Designing a minibinder against ribonuclease M5

The target is ribonuclease M5 from Lactobacillaceae, an enzyme that matures 5S ribosomal RNA. The binding site lies toward the C-terminal end of the chain shown, where helices and their adjoining loops present nonpolar side chains among charged ones.

Target sequence: MNELPKINEMIVVEGRSDTQNLARAVIADTIETGGSAVNEDAIERAKLAAKTRGIIILTDPDFNGQRIRHMVTEAVPTAKQAYLTQAEARATKDNPHKSLGVEHATPDTLRNALANVITPVHAIGITSDIDRSFLLDLGLLSGPEARVKRAFVGEQLHIGYANGKQLLKRLQAFGIRRAQVEDVLKGKY

Starting binder, with 63 residues and three helices: SPSPFEKFATRFIAELKRALKNGDFDDDDDDTEETLKYYLAAVQAFLDMEKKDPEKFRKAFMQ

Predicted complex (target, then binder):
Amino acid sequence: MNELPKINEMIVVEGRSDTQNLARAVIADTIETGGSAVNEDAIERAKLAAKTRGIIILTDPDFNGQRIRHMVTEAVPTAKQAYLTQAEARATKDNPHKSLGVEHATPDTLRNALANVITPVHAIGITSDIDRSFLLDLGLLSGPEARVKRAFVGEQLHIGYANGKQLLKRLQAFGIRRAQVEDVLKGKY
Amino acid sequence: SPSPFEKFATRFIAELKRALKNGDFDDDDDDTEETLKYYLAAVQAFLDMEKKDPEKFRKAFMQ
Repeated sequence: MNELPKINEMIVVEGRSDTQNLARAVIADTIETGGSAVNEDAIERAKLAAKTRGIIILTDPDFNGQRIRHMVTEAVPTAKQAYLTQAEARATKDNPHKSLGVEHATPDTLRNALANVITPVHAIGITSDIDRSFLLDLGLLSGPEARVKRAFVGEQLHIGYANGKQLLKRLQAFGIRRAQVEDVLKGKY
Repeated sequence: SPSPFEKFATRFIAELKRALKNGDFDDDDDDTEETLKYYLAAVQAFLDMEKKDPEKFRKAFMQ
């Protein structure tokens, strides 16, 4: 029977429910920032972990999660960034109150996010070679064919689904290069 | 063995068919019954193209 993979870095999460759900996916230690605010104790623990084990930030894809990510990244610029995919973001009649979040993600979703961590490349002077014209030329921005292509590209690059408005910024934030997008569409990954 | 696109497309088609059967529509993402039917038709067309003529598929998918 398969053992859960070990994650050496400490994982910064919003709360205990996230820690509990992560235990289904990986063996890892967490730093819980608590409630709606990041407290000073969590920041100090993150700084300490960064000097020893490193940290990964994994928060919900919502306003509060992005605020926590910003605050922790400001204190620990070397923090690795893990992002949830958007695959489970779709609401349905059977689950109209389903929230996006670490506490609700499947073990495979969590493992994929943690396997594809990102150091913010814009903080080290690397710029993206992707612009809107490139995405438009590849047919990624409008129509039902583009929707299929975006879903496929997001899955293969482990960045989750991004609609046409979000795609440019998502690719830039993840440090994705033009060649990577082209290779995915060519079937090379 | 199936290609990465075929693995994706098989799953995506199943998800779309299930959503259409169960009435699982998401107004927040504009996933109406009409748009889901268009997505289903599009992914089926790409999958058929890949199986029948991989070169034509690759050119169309890179467009």

All structures and outcomes here are computed, so the rankings describe predicted interfaces that no experiment has tested.

At the start, the binder's first helix lays Phe5, Phe8 and Phe12 across a patch formed by target Val148, Ala151 and Phe152. Its second helix covers target Pro144, Glu145, Arg147 and Val148, and its third reaches target Lys149, Phe152, Leu185 and Lys186. Each candidate is made from the best design so far, called the reference, and compared with it.

1. What does leucine do in place of Phe61, in the binder's third helix? The candidate ranks higher. Leu61 keeps the backbone hydrogen bond to target Lys149 and the packing against target Lys149 and Leu185, but gives up target Phe152. Binder Phe46 now also meets target Lys149, so the smaller side chain may let its neighbours settle more closely. Leu61 is carried forward.

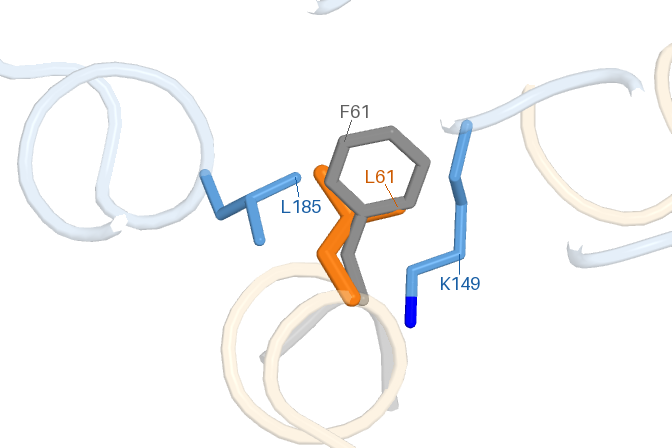
Leucine in place of binder Phe61 beside target Lys149 and Leu185, with the old side chain gray, the new one orange and target residues blue. Throughout, dashed lines are the polar contacts of just the one model drawn; the description keeps to bonds found in a majority of the models.

2. How does lysine fare in place of Phe46, in the second helix? It gives a far poorer predicted binder. The phenylalanine ring rests on target Glu145, Val148 and Lys149, whereas the mutant cannot be placed reliably on the target. This spot probably needs a nonpolar surface against the valine and the carbon stems of the two charged residues.

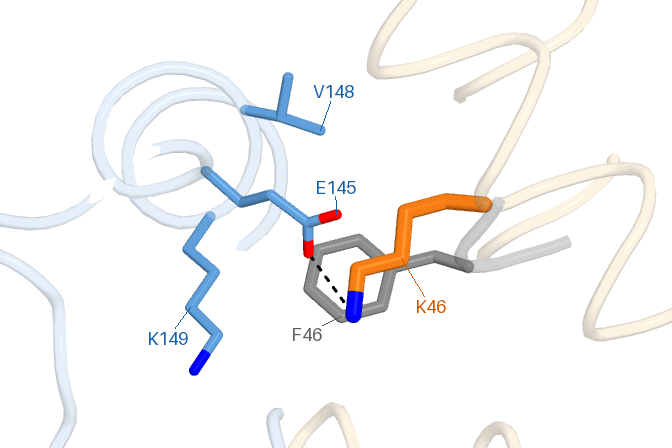
Lysine in place of binder Phe46, with target Glu145, Val148 and Lys149.

3. What follows from glutamine in place of Glu15, in the first helix? The rank hardly moves, and the reference stays. Glutamate only grazes target Pro61 and Phe63, and glutamine does the same while also brushing target Asp62. The charge seems to matter little at such a marginal contact.

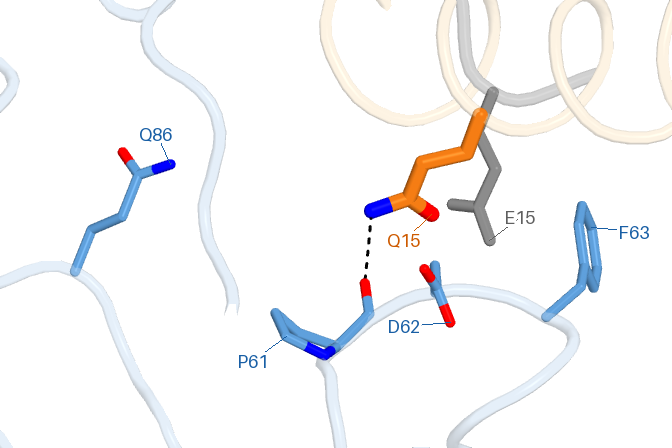
Glutamine in place of binder Glu15, with target Pro61, Asp62, Phe63 and Gln86.

4. What about leucine in place of Tyr39, in the second helix, with histidine in place of the terminal Gln63? Together they rank far lower. In the reference, Tyr39 lies against target Pro144 and Arg147, while the backbone of Gln63 hydrogen-bonds to target Gly139 and Lys149. The candidate has no dependable pose to compare, and either mutation or both could be responsible.

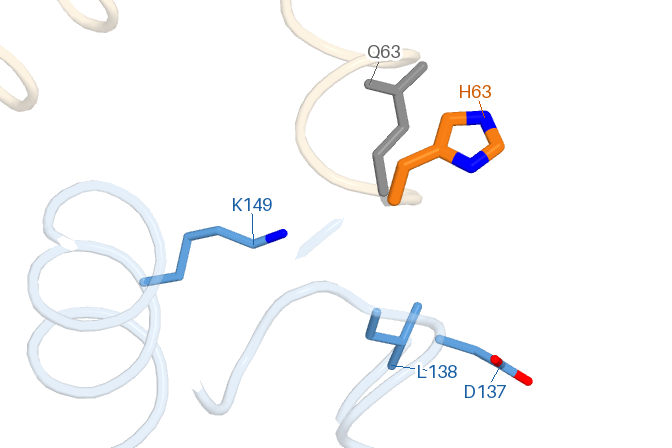
Histidine in place of binder Gln63, with target Asp137, Leu138 and Lys149.

5. How does the binder respond to leucine in place of Phe12 and glutamate in place of Phe46? Predicted binding is far poorer. Phe12 in the first helix covers target Arg147, Val148 and Ala151, and Phe46 in the second shares that valine. With both rings gone, no convincing pose emerges. A negative charge beside target Glu145 is a plausible cost, although the two mutations are not separated here.

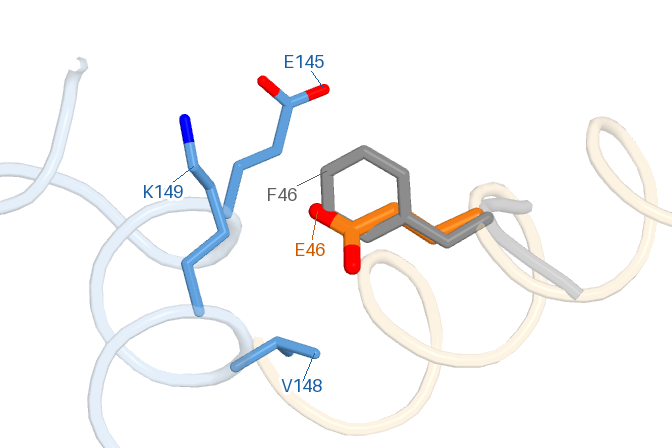
Glutamate in place of binder Phe46, with target Glu145, Val148 and Lys149.

6. What happens with alanine in place of Arg11, in the first helix? This candidate ranks lower. Arginine forms a salt bridge with target Glu155, while alanine makes only a packing contact with target Gln86. Losing the charge pair is the likely penalty, and the reference keeps Arg11.

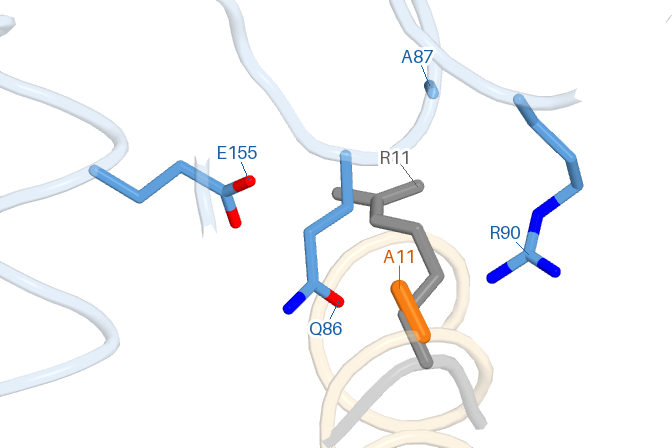
Alanine in place of binder Arg11, with target Gln86, Ala87, Arg90 and Glu155.

7. Where does asparagine in place of Phe46 leave the design? It ranks far below the reference. The modelled placement becomes too uncertain to show what replaces the ring's contacts with target Glu145, Val148 and Lys149. Asparagine is neutral, which suggests that losing the large nonpolar surface is costly even when no charge is introduced.

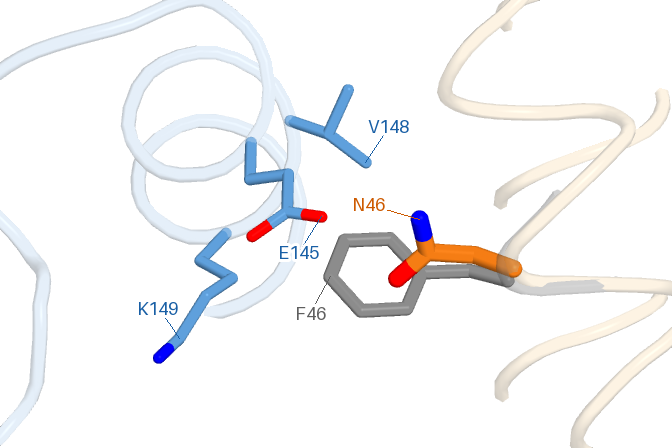
Asparagine in place of binder Phe46, with target Glu145, Val148 and Lys149.

8. What is the effect of tryptophan in place of Gln63, at the binder's tail? The result is a far poorer predicted binder. Tryptophan lies against target Asp137, Leu138 and Gly139 and hydrogen-bonds to the backbone of that aspartate. However, the tail's backbone hydrogen bonds to target Gly139 and Lys149 disappear, and binder Phe46 loses touch with target Lys149. The bulky ring appears to displace contacts worth more than those it adds.

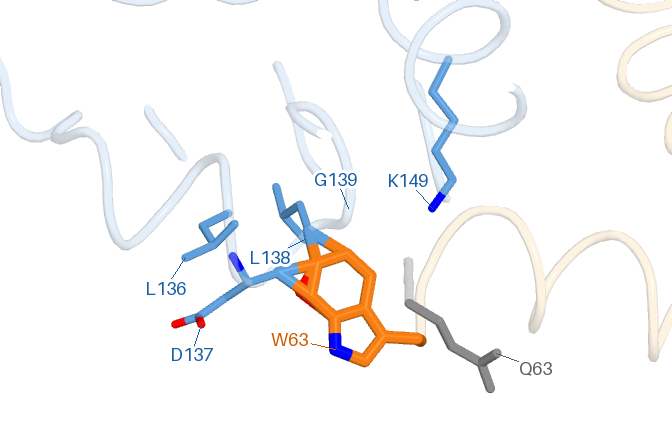
Tryptophan in place of binder Gln63, with target Asp137, Leu138, Gly139 and Lys149.

9. How does lysine in place of Ala45, in the second helix, compare? It makes a better predicted binder. Alanine has no consistent contact with the target, but lysine is long enough to form a salt bridge with target Glu145. Binder Arg11 also picks up target Ala87. The gain probably comes from adding a charge pair without sacrificing any packing, and Lys45 joins the reference.

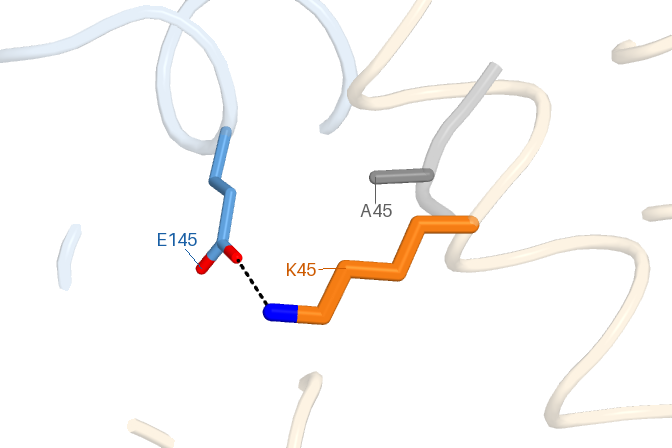
Lysine in place of binder Ala45, with target Glu145.

10. What comes of glycine in place of Asp27, in the loop after the first helix? The design ranks higher and becomes the reference. Neither residue holds a contact with the target, but the backbone of neighbouring binder Asp28 gains a hydrogen bond to target Asn163, while binder Arg11 leaves target Ala87. Glycine's flexibility may help the loop adopt a more suitable shape.

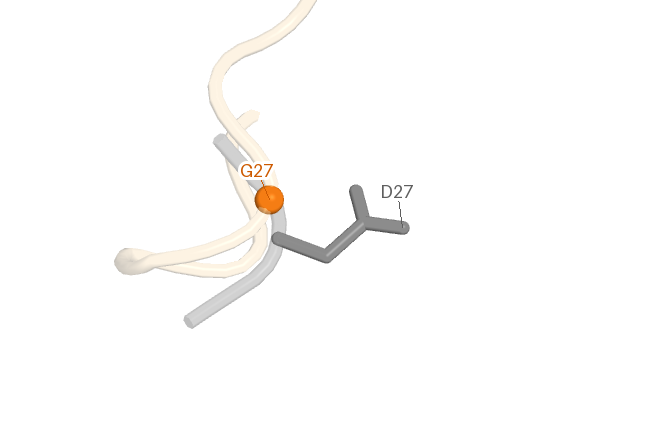
Glycine in place of binder Asp27, with no target residue near enough to draw.

11. And glutamate in place of Asp28, in the same loop? The two designs rank about level, so Asp28 stays. The backbone hydrogen bond to target Asn163 gives way to glancing contact with target Asn163 and Gln166. Elsewhere, binder Arg11 meets target Ala87 and binder Phe12 meets target Arg147, which may offset the loss.

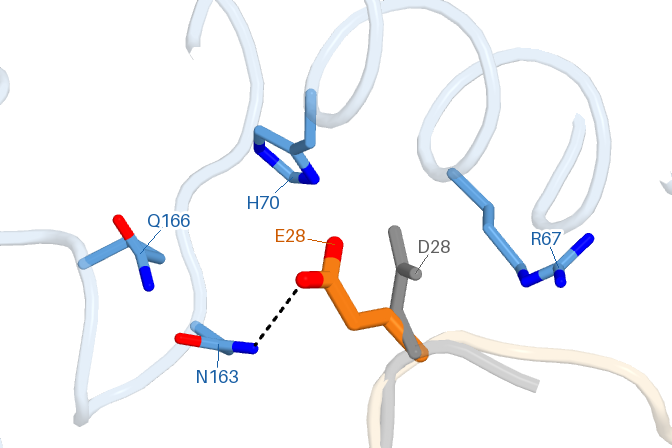
Glutamate in place of binder Asp28, with target Arg67, His70, Asn163 and Gln166.

12. What does lysine do in place of Arg11? Predicted binding is about the same, and the reference is unchanged. Arginine touches target Gln86 and pairs with target Glu155, whereas lysine rests on target Ala87, and binder Phe12 gains contact with target Arg147. The salt bridge is thus dispensable here, so alanine's lower rank may reflect the loss of length or positive charge more generally.

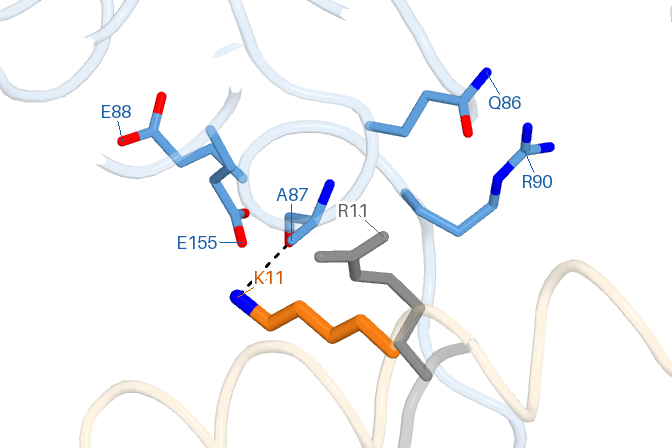
Lysine in place of binder Arg11, with target Gln86, Ala87 and Glu155.

13. How do tyrosine in place of Phe46 and isoleucine in place of Met62 fare together? The pair ranks far lower. Tyrosine keeps target Glu145 and Val148 but loses Lys149. In the third helix, isoleucine keeps target Leu185 and Lys186 but misses Leu138 and Glu182, which the longer methionine reaches. Binder Asp28 also loses its hydrogen bond to target Asn163, and binder Asp29 loses a salt bridge to target Arg147 and a hydrogen bond to target Tyr161. The added hydroxyl, the branched side chain or both may disturb the fit.

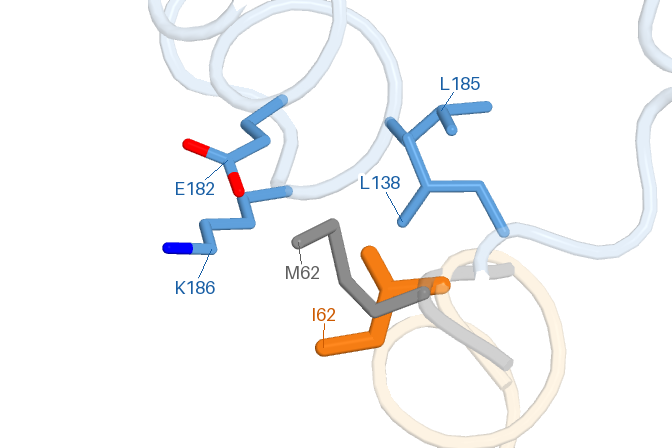
Isoleucine in place of binder Met62, with target Leu138, Glu182, Leu185 and Lys186.

14. What about tryptophan in place of Phe8, in the first helix? This is a far poorer predicted binder. Tryptophan retains target Val148, Ala151 and Phe152 and adds Glu155. Yet binder Phe12 parts from target Val148, binder Asp28 loses its bond to target Asn163, and binder Asp29 no longer packs against target Tyr161. The larger ring may shift the binder enough to loosen distant contacts.

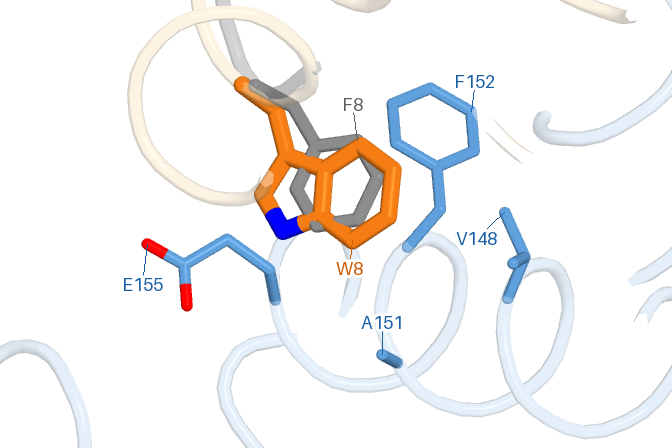
Tryptophan in place of binder Phe8, with target Val148, Ala151, Phe152 and Glu155.

15. How does lysine in place of Phe46 fare now that the reference carries Lys45 and Gly27? Once again the candidate ranks far lower. No trustworthy pose replaces the ring's packing against target Glu145, Val148 and Lys149. The added salt bridge and altered loop apparently cannot make up for it.

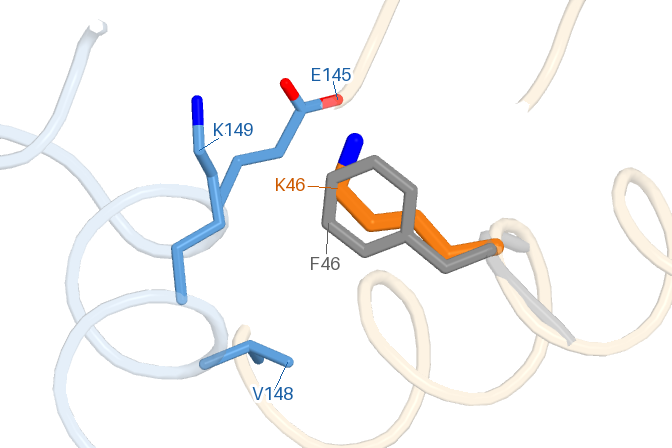
Lysine in place of binder Phe46, beside target Glu145, Val148 and Lys149.

16. What results from glutamine in place of Pro4, in the first helix, and leucine in place of Ala60, in the third? The rank is essentially unchanged, and neither is kept. Proline's packing against target Tyr189 is exchanged for faint contact with target Phe152 and Gln156. Leucine, like alanine, only skims target Lys149. Both side chains look peripheral, though opposing effects could cancel.

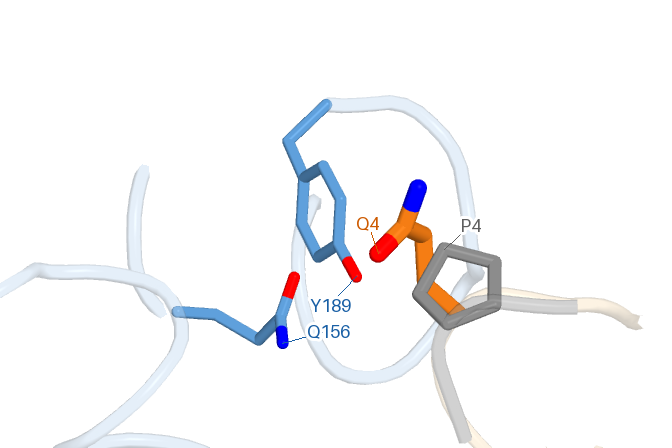
Glutamine in place of binder Pro4, with target Gln156 and Tyr189.

17. What happens with lysine in place of Phe12, in the first helix, and alanine in place of Tyr38, in the second? The candidate ranks higher, and both mutations are carried forward. Phe12 lies on target Val148 and Ala151, while lysine has no lasting target contact. Alanine still touches target Pro144, as tyrosine does. Binder Tyr39 moves from target Pro144 to Val148, binder Pro4 gains target Phe152, and binder Asp29 adds packing against target Arg147. Meanwhile, binder Phe8 leaves target Val148 and binder Asp28 loses its bond to target Asn163. These mixed changes do not clearly explain the gain, and neither mutation can be credited alone.

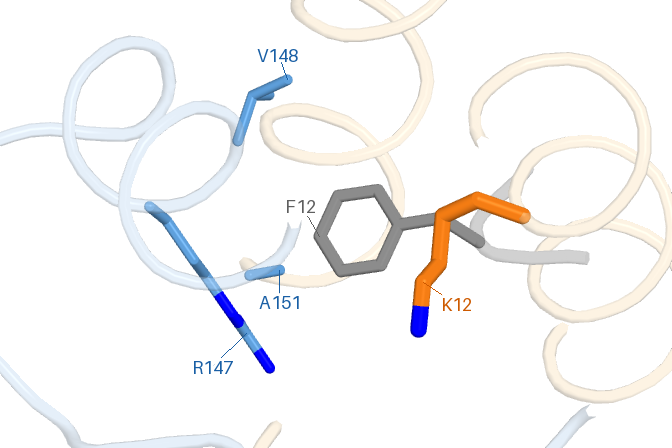
Lysine in place of binder Phe12, with target Arg147, Val148 and Ala151.

18. How does serine in place of Asn22, in the first helix, compare? It ranks about even with the reference, which stays. Neither side chain engages the target consistently, so this exchange of small polar residues probably leaves the interface alone.

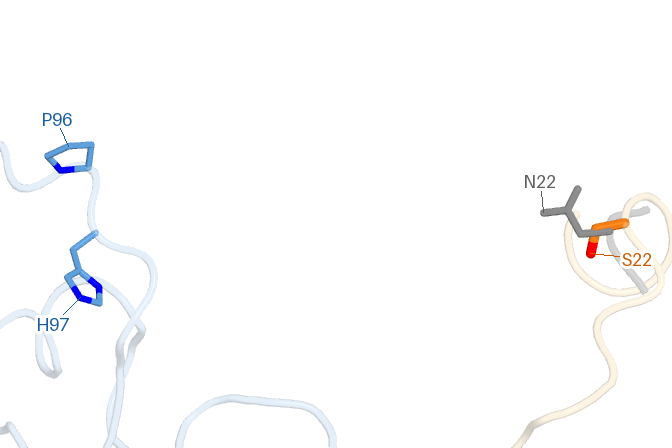
Serine in place of binder Asn22, with target Pro96 and His97.

The best design overall is candidate 17, which carries Lys12, Gly27, Ala38, Lys45 and Leu61. It ranks far higher than the start, and its interface is predicted with confidence.

Final binder: SPSPFEKFATRKIAELKRALKNGDFDGDDDDTEETLKAYLAAVQKFLDMEKKDPEKFRKALMQ

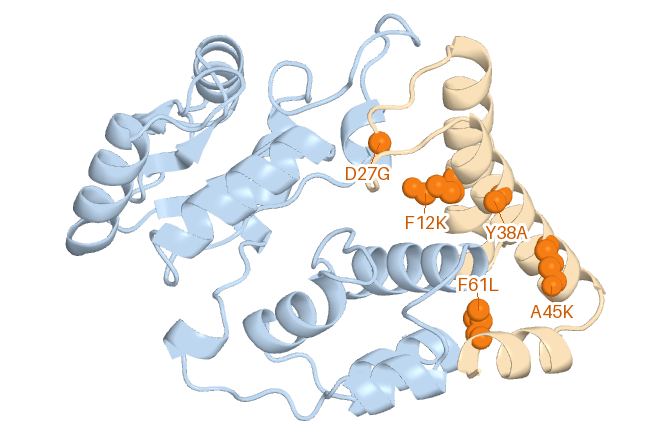
The whole final complex, with the target pale blue, the binder pale orange and the side chains that differ from the start as orange spheres.

The predictions favor a closely fitted nonpolar core over target Val148, Ala151 and Phe152, supplied by binder Phe5, Phe8, Tyr39, Val43 and Phe46. Phenylalanine is preferred at binder positions 8 and 46, while the rings at 12 and 38 can give way together to lysine and alanine. Near the binder's tail, the favored arrangement has leucine at 61, methionine at 62 reaching target Leu138 and Leu185, and Gln63 bonded backbone to backbone with target Gly139. Tyr39 and Met62 are changed only alongside other mutations, and Phe5 and Val43 not at all, so their individual requirements are less certain.

Around this core, the predictions favor complementary charges: binder Lys45 against target Glu145, arginine or lysine at binder position 11, and binder Asp29 and Asp31 against target Arg147, in a loop with glycine at 27. They argue against a charged or small polar residue at binder position 46, alanine at 11, and tryptophan at 8 or 63, where extra local contact comes with losses elsewhere in the interface.